Scientist: Let's start with the surface this nanobody covers. The target is the HTH rpiR-type domain-containing protein from Thomasclavelia, and the covered face is mostly helical, with greasy patches interrupted by charged and polar side chains. Numbering here simply runs along each chain shown, so it isn't a standard antibody scheme.
Target sequence: MLIIQKMEVIKLSSNEEIIKNFILENKEQLKNLTLKQIAAKIYVSPAALVVFAKKIGYSGWNQFKEDFILELQYLNSHFQQIDAILLLIARIIS
Starting nanobody: QVQLQESGGGLVQPGGSLRLSCAASGTLANSFYLGWYRQAPGKERELVASILLSGETYYAESVEGRFTISRDNVKNTLYLQMNSLKPEDTAMYYCRDIVRNSWGQGTQVTVSS

Computed backbone of the complex, before any changes:
């Protein structure tokens, strides 16, 4: 299951919905923002970002962020079927 | 960049059917993850169904077996076939490009006897 699917199907608290909406609205900026910067921008604690990442199934925010950015890159290249096949193969092998 | 317009809503009796359409002014075929959401008065907006570019689907438990999401990349349209409608399905229905976070304006579905 893709990370973006998990975020849409898992029941989220109000703070977790705010986090989800921020990362979806700011996908291009996400790679350049630290956990503390994001927390400050949306008025949540840094701990709330860690809780969100753990709820999605990651050990912490940094692991979630790096994997989500990679997923977004593959999703934005949706015209190249080869890229979609490589992403699928990588998930099978891992 | 993608403009979405829902249609097909209306008034229907319990047990009836409706087919919602979501027309895109941009390239809907380029949308990896599309969904239908609904919001009843006084309630939070909820995911009803979603579909990946691969054709993989998800359905909320409350609609599974009754609703079918589909997409037609030739017509650049997302569909929701709603069967066995219940009064609980009464809501404003929205289509969404989930990755781009783009919403339509909504179409009203009212199920009443």

Scientist: Which residues meet at the start?

Colleague: On the target, Ile4, Gln5, Glu8 and Val9 lie along one helix, Leu24, Glu25 and Lys27 on or near another, and Leu75 and Phe79 on a third. The binder's CDR1 brings Asn30 to Phe79, Phe32 to Leu2 and Leu75, and Tyr33 to Ile4 and Gln5. CDR2 adds Leu52 on Gln5 and Tyr58 on Val9. In CDR3, Arg96 forms a salt bridge with Glu8, Ile98 and Val99 cover Ile4, and Asn101 hydrogen-bonds to Glu25. From the framework, Tyr37 and Leu47 also reach Glu8. Structures and outcomes alike are computed, judged from modelled complexes and how good their interfaces look; nothing is measured.

Scientist: Take Y33F first. Tyr33, in CDR1, rests on the target's Ile4 and Gln5. What does removing its hydroxyl do?

Colleague: This mutant is predicted to be deleterious, by a plain margin, so the start remains the running best. The model gives no dependable placement for Phe33. Phenylalanine keeps the ring but loses the polar group, which may matter beside Gln5.

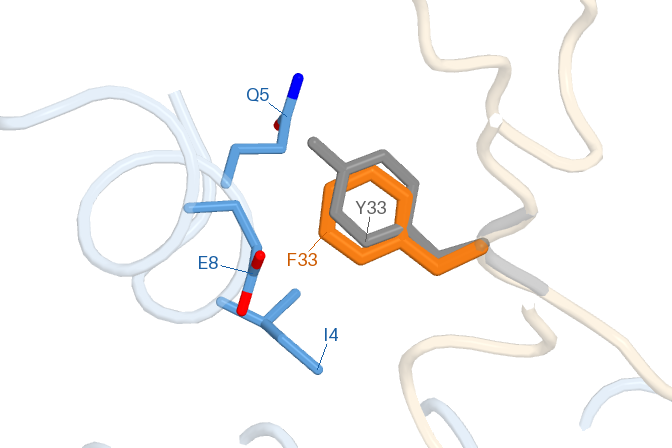
Close-up of Y33F laid onto the earlier design's pose, with the old side chain in gray, the new one in orange and the target's Ile4, Gln5 and Glu8 in blue. Only one of the repeated predictions is pictured each time, with dashes for its possible hydrogen bonds; the text goes by what most predictions agree on, which may be fewer bonds.

Scientist: And Y33L, which swaps the same tyrosine on Ile4 and Gln5 for a smaller, aliphatic side chain?

Colleague: Predicted affinity decreases plainly, and Tyr33 stays. Leu33 isn't placed reliably either, so its contacts can't be read. Leucine lacks both the ring and the hydroxyl, which probably suits this mixed greasy and polar spot less well.

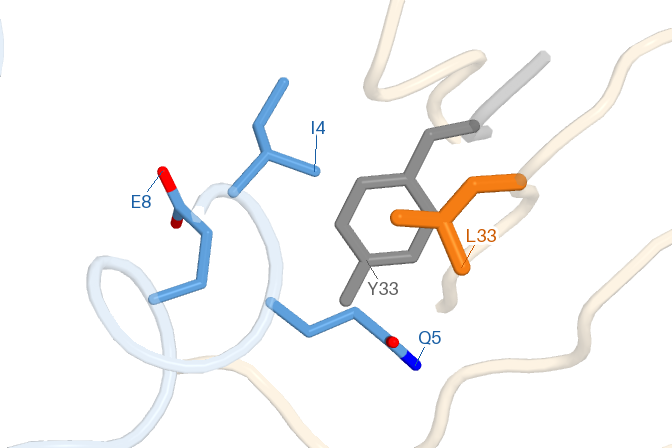
Close-up of Y33L, with the target's Ile4, Gln5 and Glu8.

Scientist: Now CDR3. Val99 packs against the target's Ile4, and its backbone hydrogen-bonds to Lys27. What about V99Y?

Colleague: The modelled interaction gets much stronger, and V99Y becomes part of the running best. Tyr99 keeps Ile4 and the backbone bond, and now also covers Lys27, Leu72 and Leu75 while hydrogen-bonding to Asn76. Nearby, the binder's Asn101 gains a hydrogen bond to Asn21, though Ile98 lets go of Ile4. The likely reason is size: a large aromatic side chain reaches target surface that valine can't.

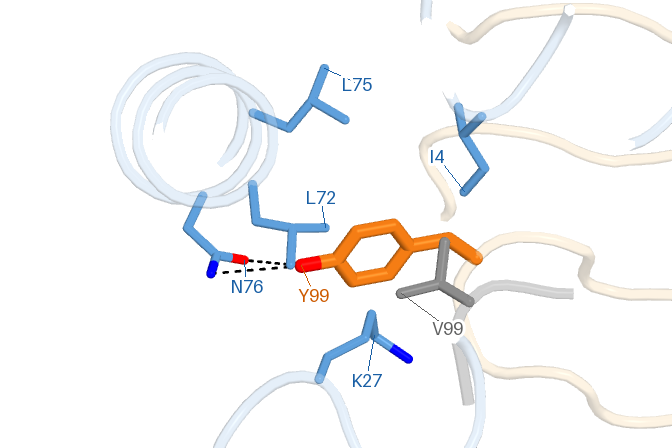
Close-up of V99Y, with the target's Ile4, Lys27, Leu72, Leu75 and Asn76.

Scientist: With Tyr99 in place, Phe32 in CDR1 sits on the target's Leu75 and Phe79. How does F32M do?

Colleague: It is predicted to be neutral, so Phe32 is kept. Met32 covers the same Leu75 and Phe79, while Asn101 loses its packing on Glu25. Methionine is also greasy and fairly long, which may be why it stands in for the ring here.

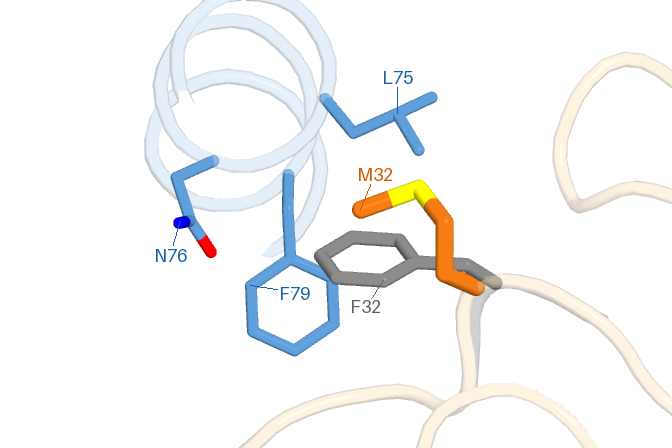
Close-up of F32M, with the target's Leu75, Asn76 and Phe79.

Scientist: The next mutant carries a pair, N30D and Y33P. Asn30 only grazes the target's Asp83, while Tyr33 lies on Ile4, Gln5 and Glu8.

Colleague: The pair is predicted to be strongly deleterious, and neither replacement is carried forward. Neither new residue has a trustworthy position. An added negative charge near Asp83 could repel, and proline removes the tyrosine's ring and hydroxyl, but the pair can't tell us how much each contributes.

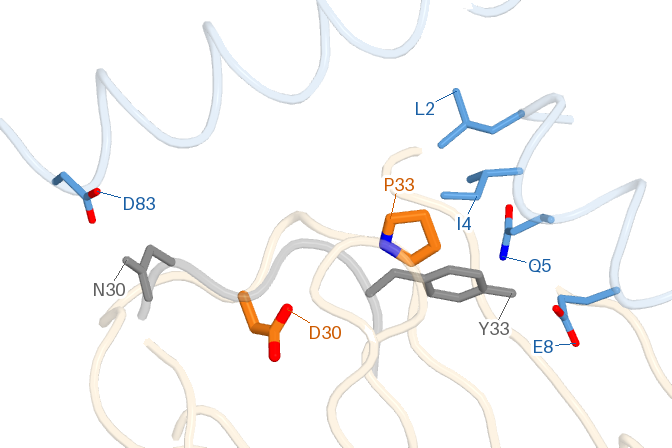
Close-up of Y33P and N30D, with the target's Leu2, Ile4, Gln5, Glu8 and Asp83.

Scientist: Back to Phe32, still on Leu75 and Phe79. What happens with F32P?

Colleague: Predicted affinity increases by a clear step, and Pro32 joins Tyr99 in the running best. Pro32 still touches Leu75 and Phe79, and the binder's Glu56 gains a hydrogen bond to Gln5. Proline is compact, greasy and rigid, so it may hold the loop in a favorable shape, though the contacts alone don't prove that.

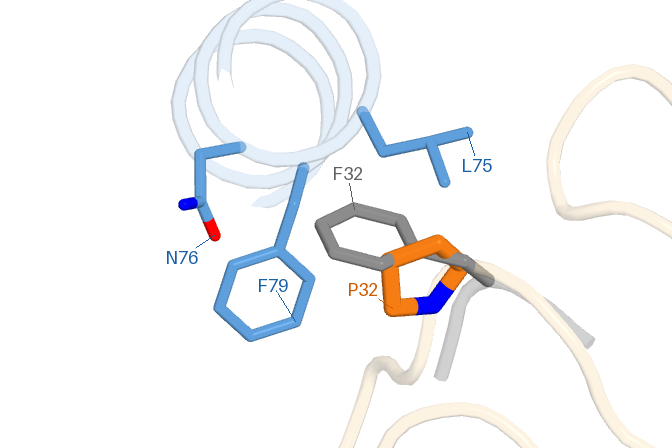
Close-up of F32P, with the target's Leu75, Asn76 and Phe79.

Scientist: Another pair: Y33W and Y58L. Tyr33 covers Ile4 and Gln5, and Tyr58, in CDR2, covers Val9.

Colleague: The modelled interaction gets far weaker, so both tyrosines remain. Neither Trp33 nor Leu58 settles into a clear pose. Tryptophan is bulkier and may not fit where tyrosine does, but the blame can't be divided from this mutant.

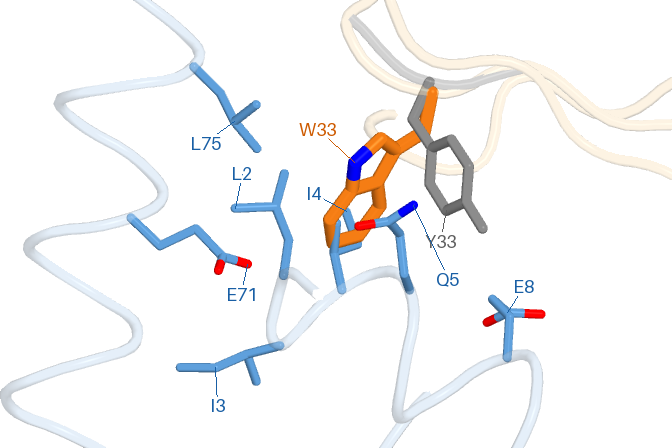
Close-up of Y33W laid onto the earlier design's pose, with target residues including Ile4, Gln5, Glu8, Glu71 and Leu75.

Scientist: Does Tyr99 still matter now that Pro32 is there? It touches Ile4, Lys27 and Leu75, with its backbone bonded to Lys27. Consider Y99V.

Colleague: That reversal is predicted to be strongly deleterious, and Tyr99 stays. Val99 keeps Ile4 and the backbone bond but gives up the packing on Lys27 and Leu75. Ile98 regains Ile4, while Leu53 loses Ile82 and Glu56 loses its bond to Gln5. As before, valine is probably too small to cover this patch.

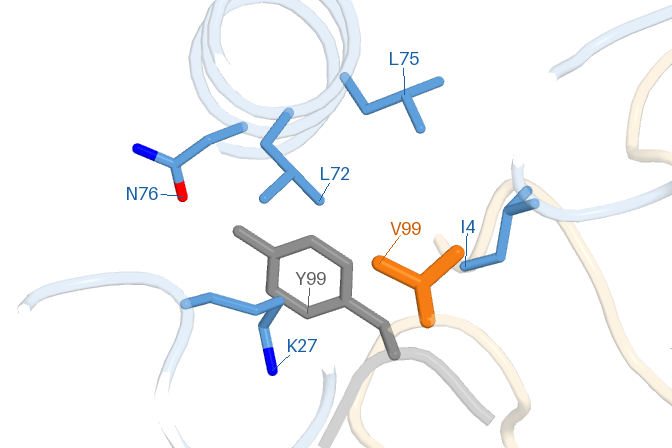
Close-up of Y99V, with the target's Ile4, Lys27, Leu72, Leu75 and Asn76.

Scientist: Y33L can be asked again on this newer background, where Tyr33 still packs on Ile4 and Gln5.

Colleague: Predicted affinity again goes down plainly, leaving the running best as it was. This time Leu33 is placed, and it touches the same Ile4 and Gln5. Tyr58 picks up Met1, but the Glu56 bond to Gln5 disappears. Losing tyrosine's polar group beside Gln5 is a plausible cause.

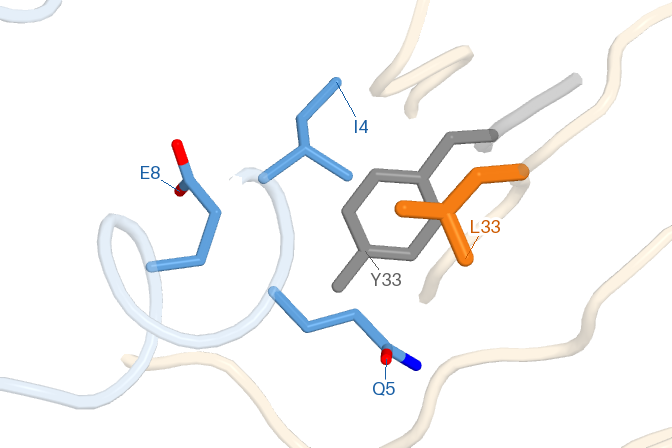
Close-up of Y33L on the newer background, with the target's Ile4, Gln5 and Glu8.

Scientist: Then Y33F on that background too, with the same old contacts to Ile4 and Gln5?

Colleague: Here the drop in predicted affinity is large, and Tyr33 is retained. Phe33 still packs on Ile4 and Gln5, yet the Glu56 bond to Gln5 is lost. Since the ring is kept, the missing hydroxyl is the natural suspect, though the model shows no direct hydrogen bond from it to the target.

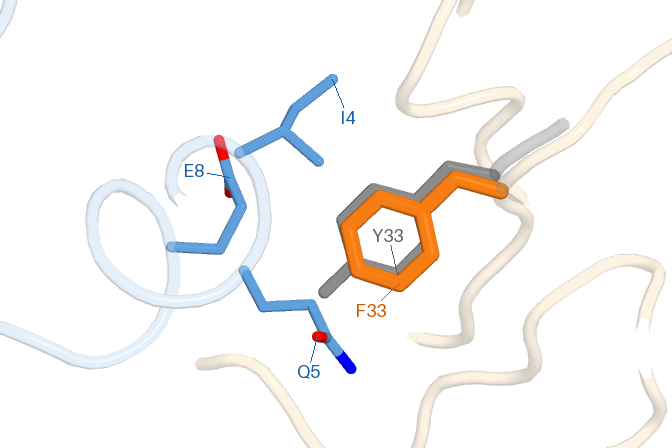
Close-up of Y33F on the newer background, with the target's Ile4, Gln5 and Glu8.

Scientist: Ile98, in CDR3, leans on the target's Glu8. Is I98L a gentle change?

Colleague: Not by these predictions: it is strongly deleterious, and Ile98 stays. Leu98 has no reliable pose. The two side chains are equally greasy and similar in size, so the contacts don't explain the drop; the different branching may matter.

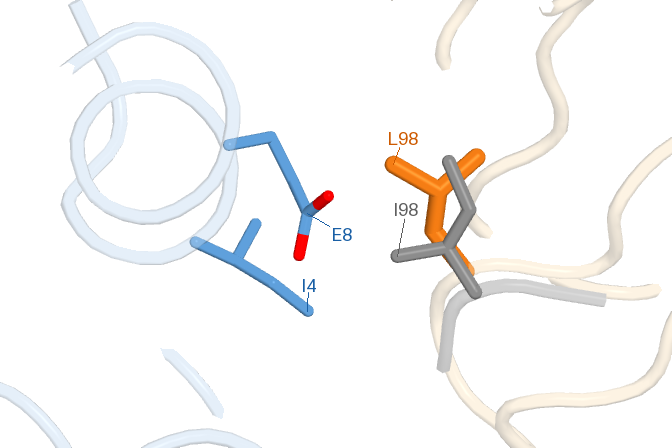
Close-up of I98L, with the target's Ile4 and Glu8.

Scientist: What about Y99N? Tyr99 covers Ile4, Lys27 and Leu75, and its backbone bonds to Lys27.

Colleague: The modelled interaction weakens greatly, so the running best keeps Tyr99. Asn99 can't be placed with confidence. Asparagine is small and polar, a likely mismatch for the greasy surface around Ile4 and Leu75.

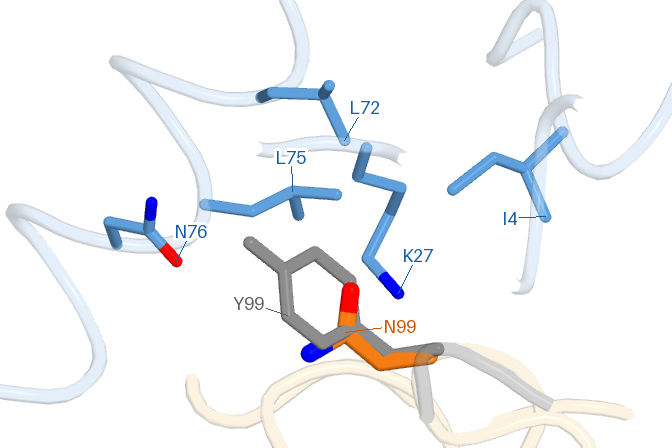
Close-up of Y99N, with the target's Ile4, Lys27, Leu72, Leu75 and Asn76.

Scientist: A mutant with Y58Q and I98Y comes next. Tyr58 packs on Val9, and Ile98 on Glu8.

Colleague: Together they are predicted to be strongly deleterious, and neither is adopted. Both new side chains lack a dependable position. Glutamine offers Val9 a less greasy partner, and tyrosine is much larger than isoleucine; either could hurt, and the pair doesn't separate them.

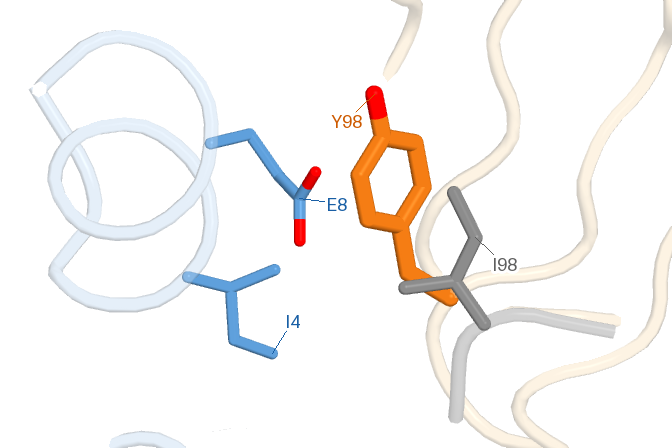
Close-up of I98Y, with the target's Ile4 and Glu8.

Scientist: Now L53F with R96K. Leu53, in CDR2, sits on Phe79 and Ile82. Arg96, in CDR3, forms the salt bridge with Glu8, with Lys20's like charge close by.

Colleague: The pair is predicted to be beneficial, a clear gain, and both replacements enter the running best. Phe53 packs on Tyr74, Leu75 and His78 instead, while Lys96 keeps the salt bridge and still sits near Lys20. The larger aromatic ring may account for the new packing, but the gain belongs to the pair.

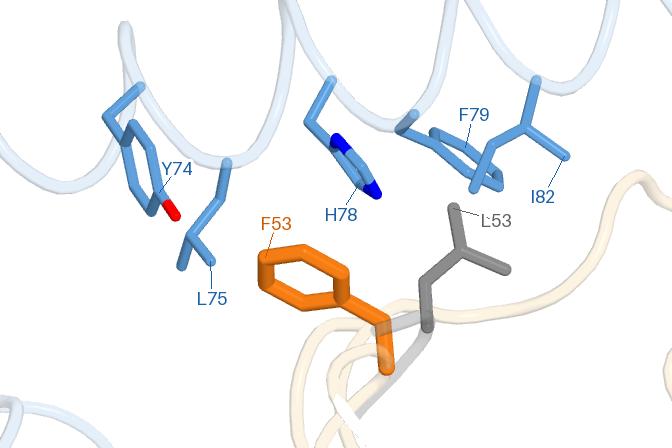
Close-up of L53F, with the target's Tyr74, Leu75, His78, Phe79 and Ile82.

Scientist: On that background, consider L28F with Y58I. Leu28, in CDR1, has no steady contact with the target; Tyr58 packs on Val9.

Colleague: This mutant is predicted to be neutral, so the running best doesn't change. Phe28 still finds no steady partner. Ile58 covers Val9 and also Gln5, while Glu56 loses its hydrogen bond to Gln5. Isoleucine is greasy enough to suit Val9, which may offset that loss.

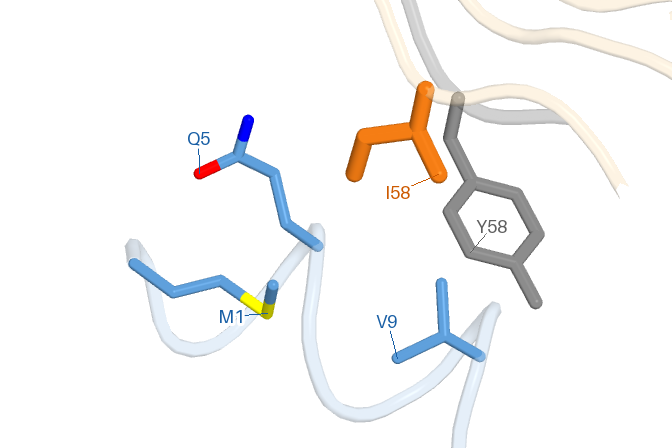
Close-up of Y58I, with the target's Met1, Gln5 and Val9.

Scientist: Does Y99N fare differently with Phe53 and Lys96 present? Tyr99 has the same packing on Ile4, Lys27 and Leu75, and the same backbone bond to Lys27.

Colleague: It is still predicted to be strongly deleterious, and Tyr99 remains. Asn99 is placed this time: it keeps Ile4 and the backbone bond but loses the packing on Lys27 and Leu75. Arg100 also leaves Phe79, while Asn73 gains Leu86. A small polar side chain probably covers too little of this patch.

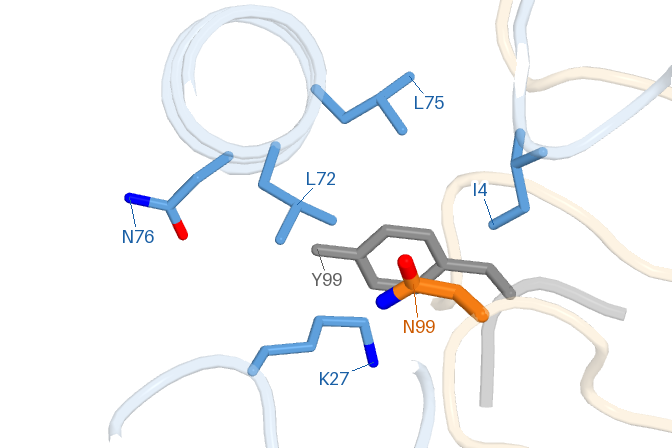
Close-up of Y99N on the background with Phe53 and Lys96, with the target's Ile4, Lys27, Leu72, Leu75 and Asn76.

Scientist: And Y33W by itself, replacing the tyrosine on Ile4 and Gln5?

Colleague: Predicted affinity falls sharply, and Tyr33 is kept. Trp33 has no clear pose. So tryptophan is predicted to be harmful without any partner edit, perhaps because it is bulkier and lacks tyrosine's hydroxyl.

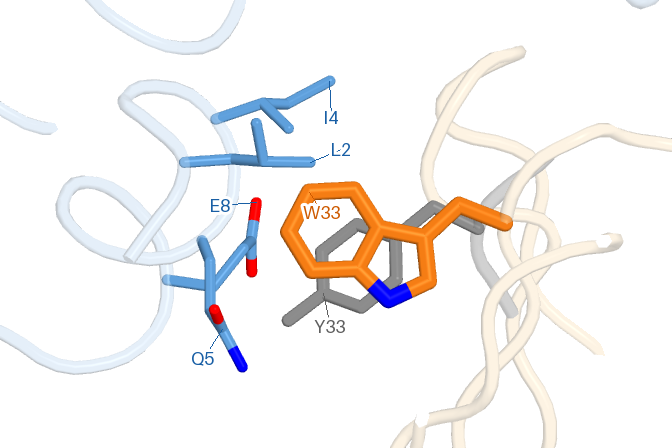
Close-up of Y33W as a single replacement, with the target's Leu2, Ile4, Gln5 and Glu8.

Scientist: Which design stands as the overall best?

Colleague: The one carrying V99Y, F32P, L53F and R96K, predicted to be far better than the start. Its modelled interface is confident, though whether it really binds is unknown.
Final nanobody: QVQLQESGGGLVQPGGSLRLSCAASGTLANSPYLGWYRQAPGKERELVASILFSGETYYAESVEGRFTISRDNVKNTLYLQMNSLKPEDTAMYYCKDIYRNSWGQGTQVTVSS

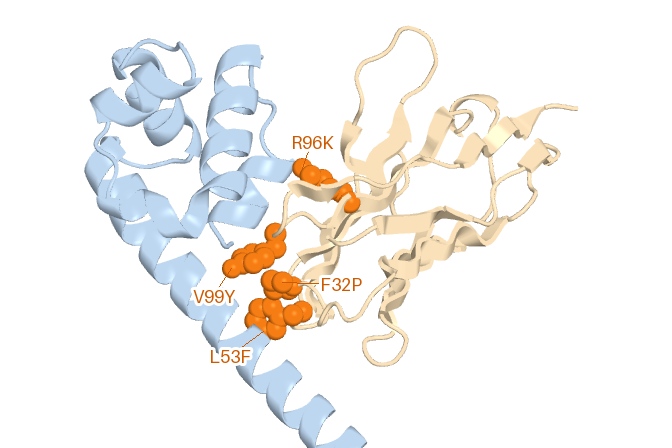
The whole final complex, with the target in pale blue, the binder in pale orange and the side chains that differ from the start as orange spheres.

Scientist: So what does this target want from a binder?

Colleague: The predictions favor a large aromatic residue at 99, where Tyr99 spans Ile4, Lys27 and Leu75. Valine and asparagine both do much worse there, even though each can keep the backbone bond to Lys27. At 33 they favor tyrosine itself, against Ile4 and Gln5: phenylalanine, leucine and tryptophan each lower predicted affinity alone, and proline was seen only alongside N30D.

Scientist: And the more forgiving positions?

Colleague: Position 32 needs something greasy near Phe79, but not a ring: methionine is neutral and proline better. Position 58, over Val9, seems to accept isoleucine, though that came with L28F; leucine and glutamine appeared only in losing pairs, so they remain unjudged. At 98, keep isoleucine. Even leucine is predicted to be costly, while tyrosine's own effect is unknown.

Scientist: What about charge, and the CDR2 edge?

Colleague: Keep a positive side chain at 96 to pair with Glu8; arginine and lysine both make that salt bridge. Phenylalanine at 53 suits Tyr74, Leu75 and His78 in the model, but its benefit can't be separated from lysine's. Asn101, which bonds to Asn21 and Glu25, was never varied, so its contacts suggest a role without testing it. Above all, avoid shrinking residue 99 or replacing Tyr33, and don't assume that a side chain touching the same target residues will do the same job.